Single mutations in a minibinder against a ribonuclease P protein

The target is the ribonuclease P protein component from an unclassified Parcubacteria organism.

Target sequence: MLSRANRLPRAGFEQNTGLRRTASRYFSMAYILKAPISGGAVVVSKKIAKKAVDRHLLKRRIKAILKPWCVSGRVIIIHARPGAAELPFTEMETELTALLQQSFPSGTMYTI

Starting minibinder: MSAKEVAEYKKLVDEADDADDLYIIGGAFLGAHPVDLFLYVLDKLKRREGESPSFKIKAEKYEVLFAAYEKAMNQ

The structures and binding effects below were computed rather than measured, so however plausible they seem, they remain predictions.

Trial 1. Y9W, in the binder's first helix, left predicted binding about the same as that of the baseline, the best design so far and here the starting one. Tyr9 lay against target Leu19 and Arg21. Tryptophan kept both and reached target Ala30, but the pose shifted and binder Asp18 lost its salt bridge to target Lys59. The larger ring was tolerated without benefit and was not kept.

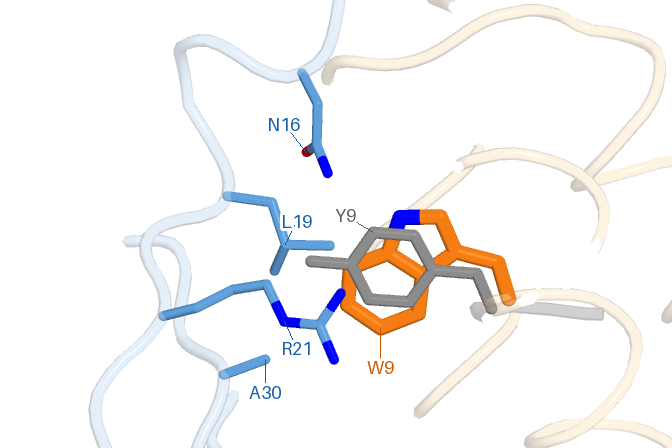
Y9W beside target Asn16, Leu19, Arg21 and Ala30, with the old side chain gray, the new one orange and target residues blue. Only one of the repeated predictions is pictured each time, with dashes for its possible hydrogen bonds; a bond that most other predictions lack is treated as absent in the text.

Trial 2. With A16Y, in the loop after the first helix, the modelled interface deteriorated sharply. Ala16 only grazed target Val43, whereas tyrosine packed against it and hydrogen-bonded to the backbone of target Val42. However, the binder moved, and its Glu8, Glu15 and Asp18 lost polar links to target Arg21, His79 and Lys59, respectively. The ring probably needed more room than the site offered.

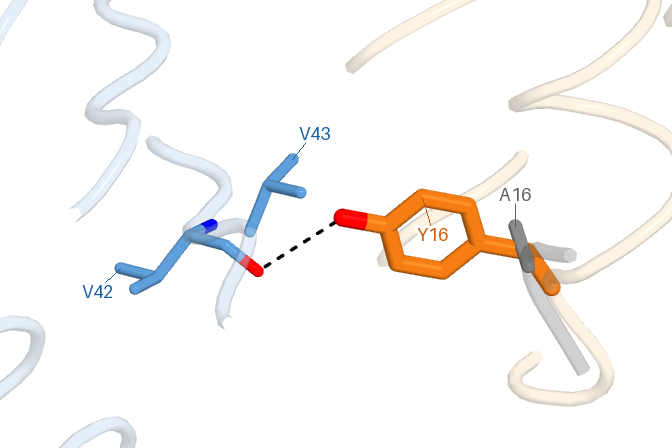
A16Y with target Val42 and Val43, the old binder laid onto the new pose.

Trial 3. L30T, in the second helix, was predicted to bind more weakly. Leucine had rested on target Phe13, while the shorter, more polar threonine hardly reached that ring or target Pro36. In the altered pose, binder Leu12 also left target Val43 and His79, and binder Asp21 lost its hydrogen bond to the target backbone. The effects thus spread well beyond the mutated site.

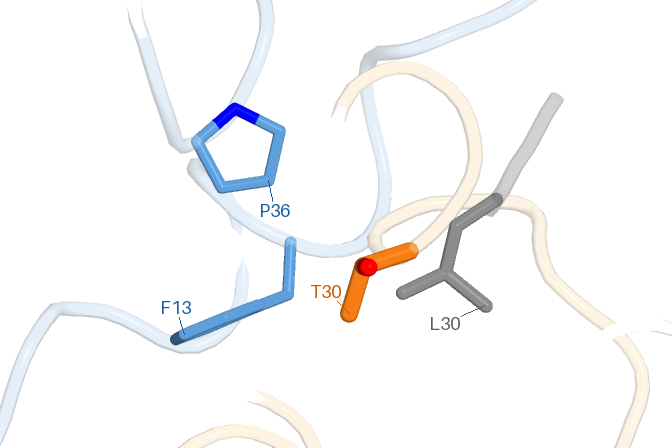
L30T next to target Phe13 and Pro36.

Trial 4. G31A, also in the second helix, improved the modelled interface. Glycine had merely brushed target Asn16, and alanine packed on target Pro36. Binder Glu5 gained a salt bridge to target Arg21 and binder Ala32 met target Leu19, although binder Leu30 left target Phe13. Alanine adds a little nonpolar surface and favors a helix more than glycine does, and either could have helped. This design became the baseline.

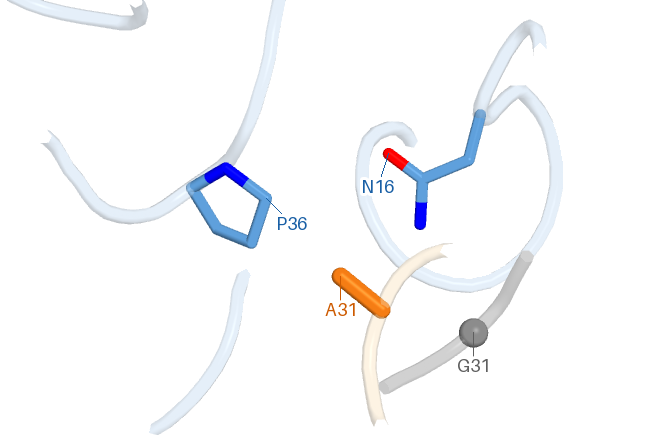
G31A with target Asn16 and Pro36.

Trial 5. The neighboring mutation A32M was predicted to bind much more weakly. Ala32 sat against target Gly18 and Leu19, and methionine extended this to target Asn16 and Ile32. The pose changed, however, separating binder Glu5, Glu15 and Ala16 from target Arg21, Ser45 and Val43, respectively. A long side chain here apparently gained its contacts at the expense of the overall fit.

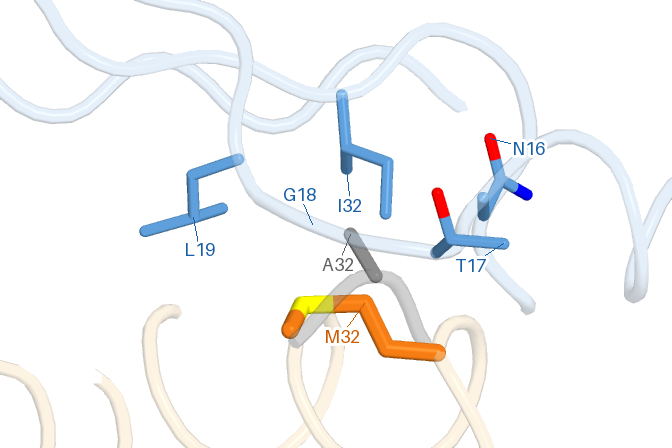
A32M among target Asn16, Thr17, Gly18, Leu19 and Ile32.

Trial 6. L12H, in the first helix, made the modelled interface far worse. Leu12 packed on Val43, Ile77 and His79 of the target's strands, and histidine retained only His79. The binder shifted, losing the hydrogen bond from its Glu15 to target His79 and the contact of its Ala16 with target Val43. A flat, polar ring was probably a poor match for this largely hydrophobic patch.

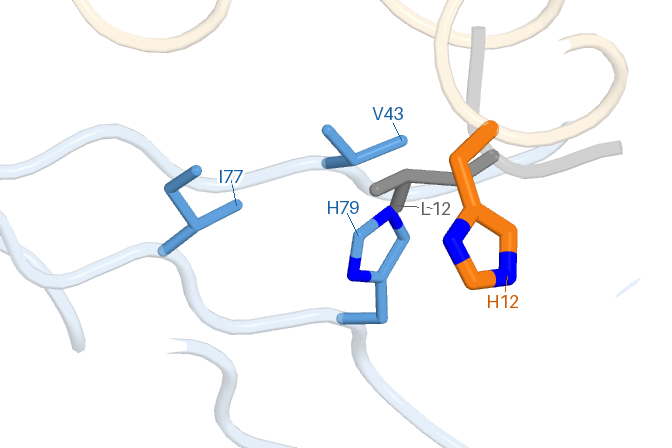
L12H facing target Val43, Ile77 and His79.

Trial 7. F66Y, in the fourth helix, made no appreciable difference to predicted binding. Neither phenylalanine nor tyrosine touched the target consistently, so the added hydroxyl had no evident partner there. The baseline kept Phe66.

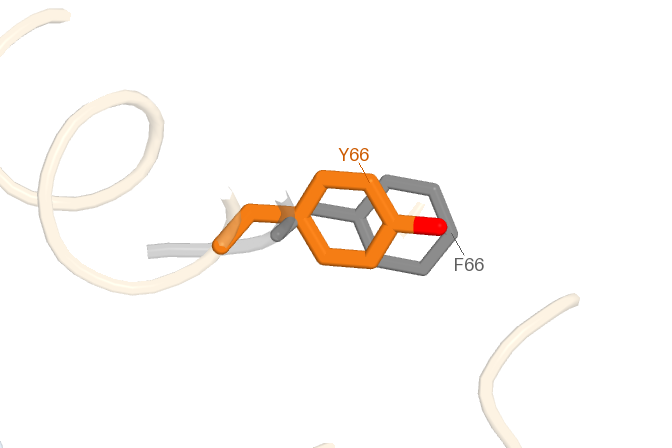
F66Y, with no target residue close enough to be drawn.

Trial 8. Predicted binding became much weaker with D21Q, in the second helix. Asp21 packed on target Ala41, hydrogen-bonded to the backbone of target Val42 and formed salt bridges with target Lys59 and Lys63. Glutamine preserved the packing and hydrogen bond but, being neutral, could not form the salt bridges. The pose shifted, and binder Asp18 also lost target Lys59. This pointed to the negative charge as the important feature.

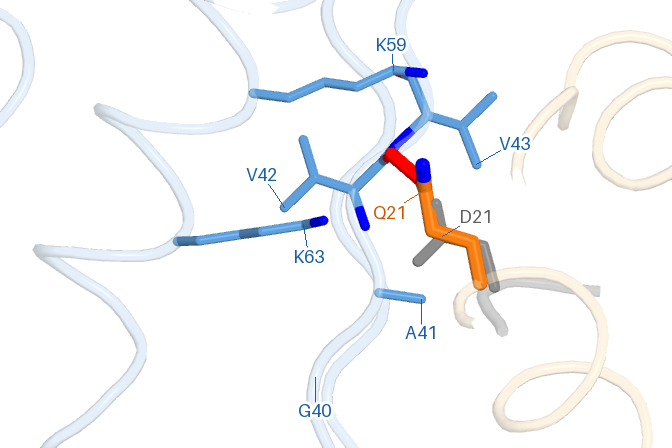
D21Q with target Gly40, Ala41, Val42, Val43, Lys59 and Lys63.

Trial 9. L12M, in the first helix, was predicted to bind more weakly. Methionine stayed on target Ile77 but gave up leucine's contacts with target Val43 and His79, and binder Ala16 also came away from Val43. Together with the histidine result, this suggested that the site needed leucine's branched shape as well as its hydrophobicity.

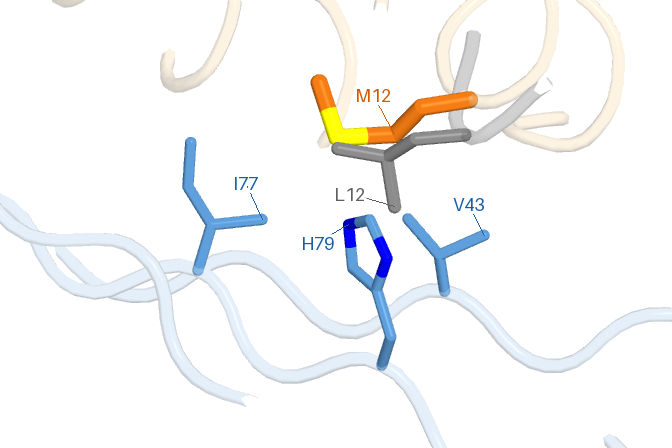
L12M facing target Val43, Ile77 and His79.

Trial 10. The modelled interface deteriorated severely with F29Y, in the second helix. Phe29 packed on target Leu19, but tyrosine found no stable contact. The binder was repositioned, and its Glu5 and Tyr9 both lost target Arg21. A hydroxyl is costly to bury without a hydrogen-bonding partner, which may explain why the substitution tolerated at binder position 66 was harmful against a hydrophobic surface.

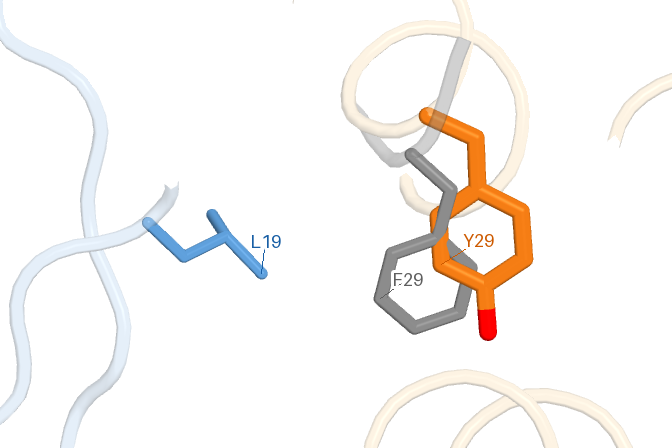
F29Y beside target Leu19.

Trial 11. A16L, in the loop after the first helix, was predicted to bind far more weakly. In this baseline Ala16 packed on target Val43, yet the larger leucine only skimmed target Val42 and Val43. The pose moved, breaking the salt bridges from binder Glu5 and Glu8 to target Arg21. Since both aromatic and aliphatic replacements had been harmful, size was the likely problem.

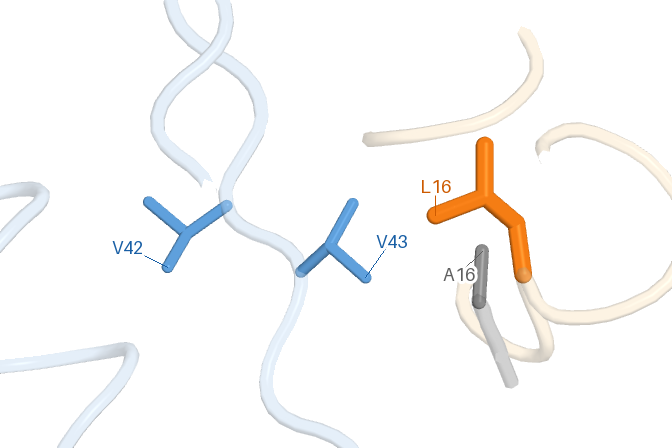
A16L with target Val42 and Val43.

Trial 12. D21I, in the second helix, caused a large deterioration of the modelled interface. Isoleucine lost aspartate's salt bridges to target Lys59 and Lys63 and its hydrogen bond to the target Val42 backbone, leaving only glancing contacts. Glutamine had kept that hydrogen bond and still fared badly, so the missing charge was the simplest explanation for both results.

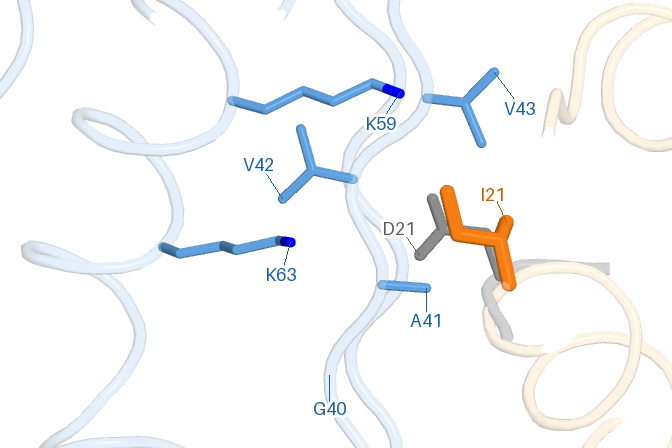
D21I with target Gly40, Ala41, Val42, Val43, Lys59 and Lys63.

Trial 13. P34N, in the loop after the second helix, was predicted to bind more tightly. Neither residue made lasting contact with the target, and binder Ala32 actually lost its packing on target Leu19, so the contacts did not explain the gain. Removing proline's backbone constraint may have let the loop settle more favorably. The new baseline carried G31A and P34N.

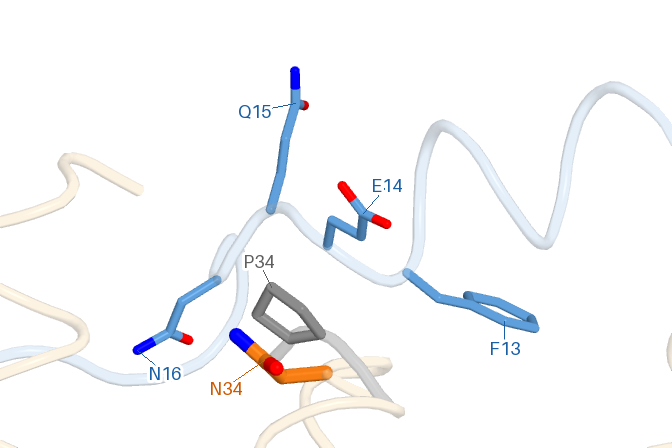
P34N near target Phe13, Glu14, Gln15 and Asn16, the old binder laid onto the new pose.

Trial 14. With Y62S, in the fourth helix, the modelled interface improved. Neither tyrosine nor serine engaged the target, but other contacts changed. Binder Ala28 packed on target Val75, binder Leu30 returned to target Phe13, and binder Ala31 exchanged target Pro36 for Ile32. Removing the bulky ring may have helped indirectly, by adjusting how the second helix sat. Y62S joined the baseline.

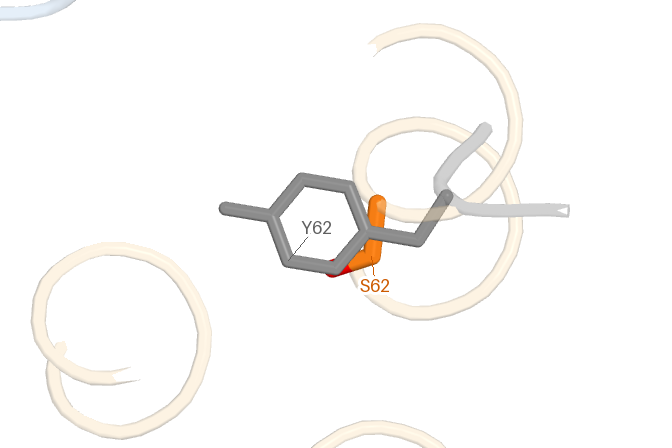
Y62S, with no target residue near enough to be drawn.

Trial 15. I25K, in the second helix, was predicted to bind much more weakly. Ile25 had packed on target Ala41 and Ile77. The variant could not be placed on the target with confidence, so its contacts were unknown. Putting a charge against this hydrophobic surface, on a target already rich in lysine and arginine, was a likely cause.

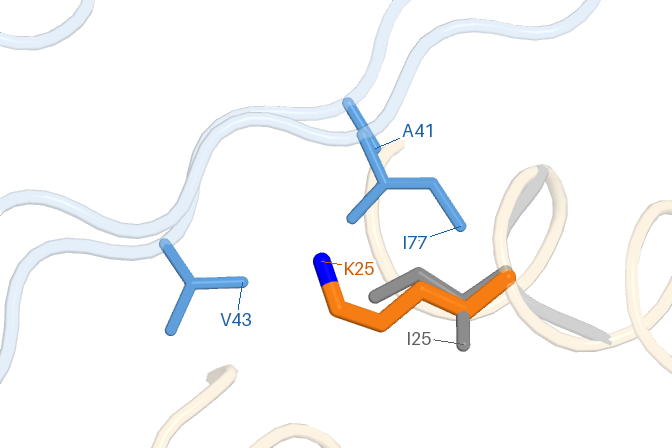
I25K with target Ala41, Val43 and Ile77, the variant laid onto the earlier design's pose.

Trial 16. Predicted binding was essentially unchanged by E8F, in the first helix. Glutamate's salt bridge with target Arg21 gave way to phenylalanine packing on the same residue, and binder Glu5 lost its bridge too. Aromatic rings can lie favorably against arginine, which perhaps offset the losses. Glu8 stayed in the baseline.

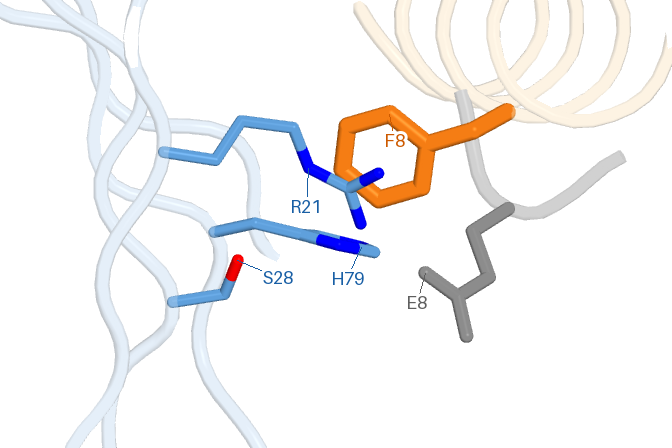
E8F with target Arg21, Ser28 and His79.

Trial 17. A31G, restoring the original glycine in the second helix, left the modelled interface about as good as before. Alanine's packing on target Ile32 and Ala35 faded to light contact, and binder Leu30 and Leu65 left target Phe13. These losses had little apparent cost, suggesting that alanine mattered less once P34N and Y62S were present. Ala31 was retained.

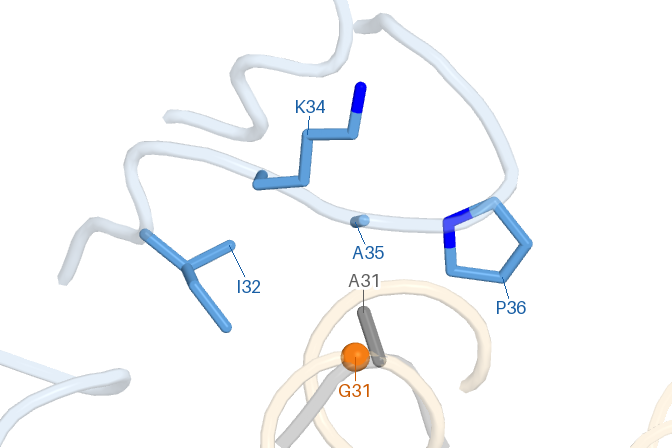
A31G with target Ile32, Lys34, Ala35 and Pro36, the old binder laid onto the new pose.

Trial 18. E5R, in the first helix, was predicted to bind about as tightly as the baseline. The salt bridge to target Arg21 was replaced by packing between like-charged arginines, and binder Tyr9 lost contact with Arg21. Tolerance of a charge reversal implied that this bridge contributed little, unlike those of binder Asp21. The mutation was not adopted.

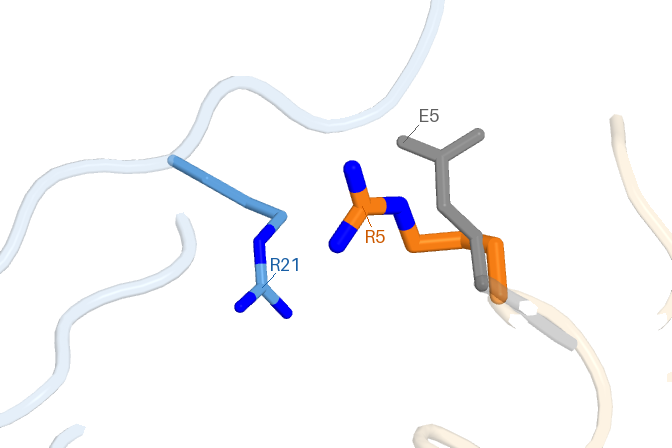
E5R beside target Arg21.

Trial 19. A68E, in the fourth helix, had no clear effect on predicted binding. Alanine and glutamate both lay just within reach of target Phe13, and the new carboxylate formed no salt bridge. The baseline remained as it was.

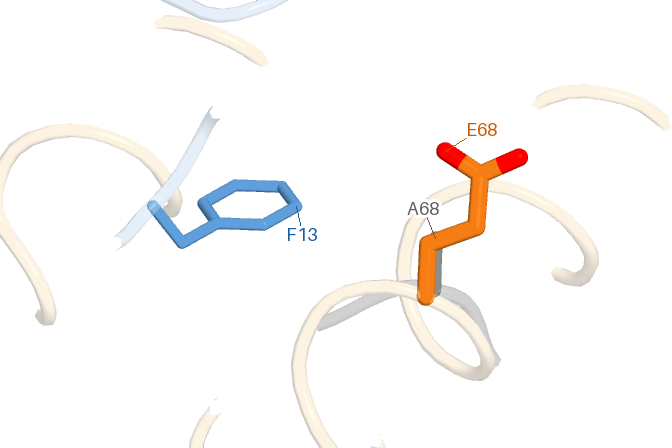
A68E near target Phe13.

The best design overall carried G31A, P34N and Y62S. It was predicted to bind far more tightly than the starting design, with a confidently modelled interface.

Final minibinder: MSAKEVAEYKKLVDEADDADDLYIIGGAFLAAHNVDLFLYVLDKLKRREGESPSFKIKAEKSEVLFAAYEKAMNQ

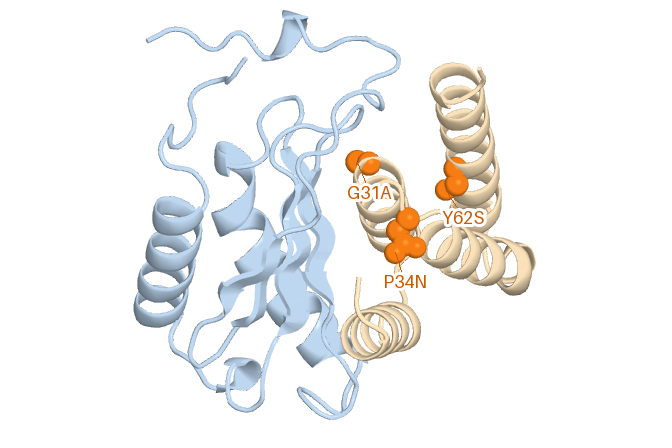
The final complex, with the target pale blue, the binder pale orange and side chains that differ from the start as orange spheres.

For this target, the predictions favor closely fitted hydrophobic side chains alongside a well-placed negative charge. On the binder, that means aspartate at 21 for target Lys59 and Lys63, leucine at 12 for target Val43 and His79, isoleucine at 25 for target Ala41 and Ile77, and phenylalanine at 29 for target Leu19. Leucine is preferred to threonine at binder position 30, which joins binder Leu65, Tyr69, Ala72 and Met73 around target Phe13. Binder positions 5, 8 and 9, near target Arg21, appear more forgiving.

The predictions also favor Asn34 and Ser62 in the binder, although neither holds the target directly, while the advantage of binder Ala31 seems to depend on its context. They argue against enlarging binder Ala16 or Ala32, removing the charge at 21, or adding polarity at 12, 25 and 29.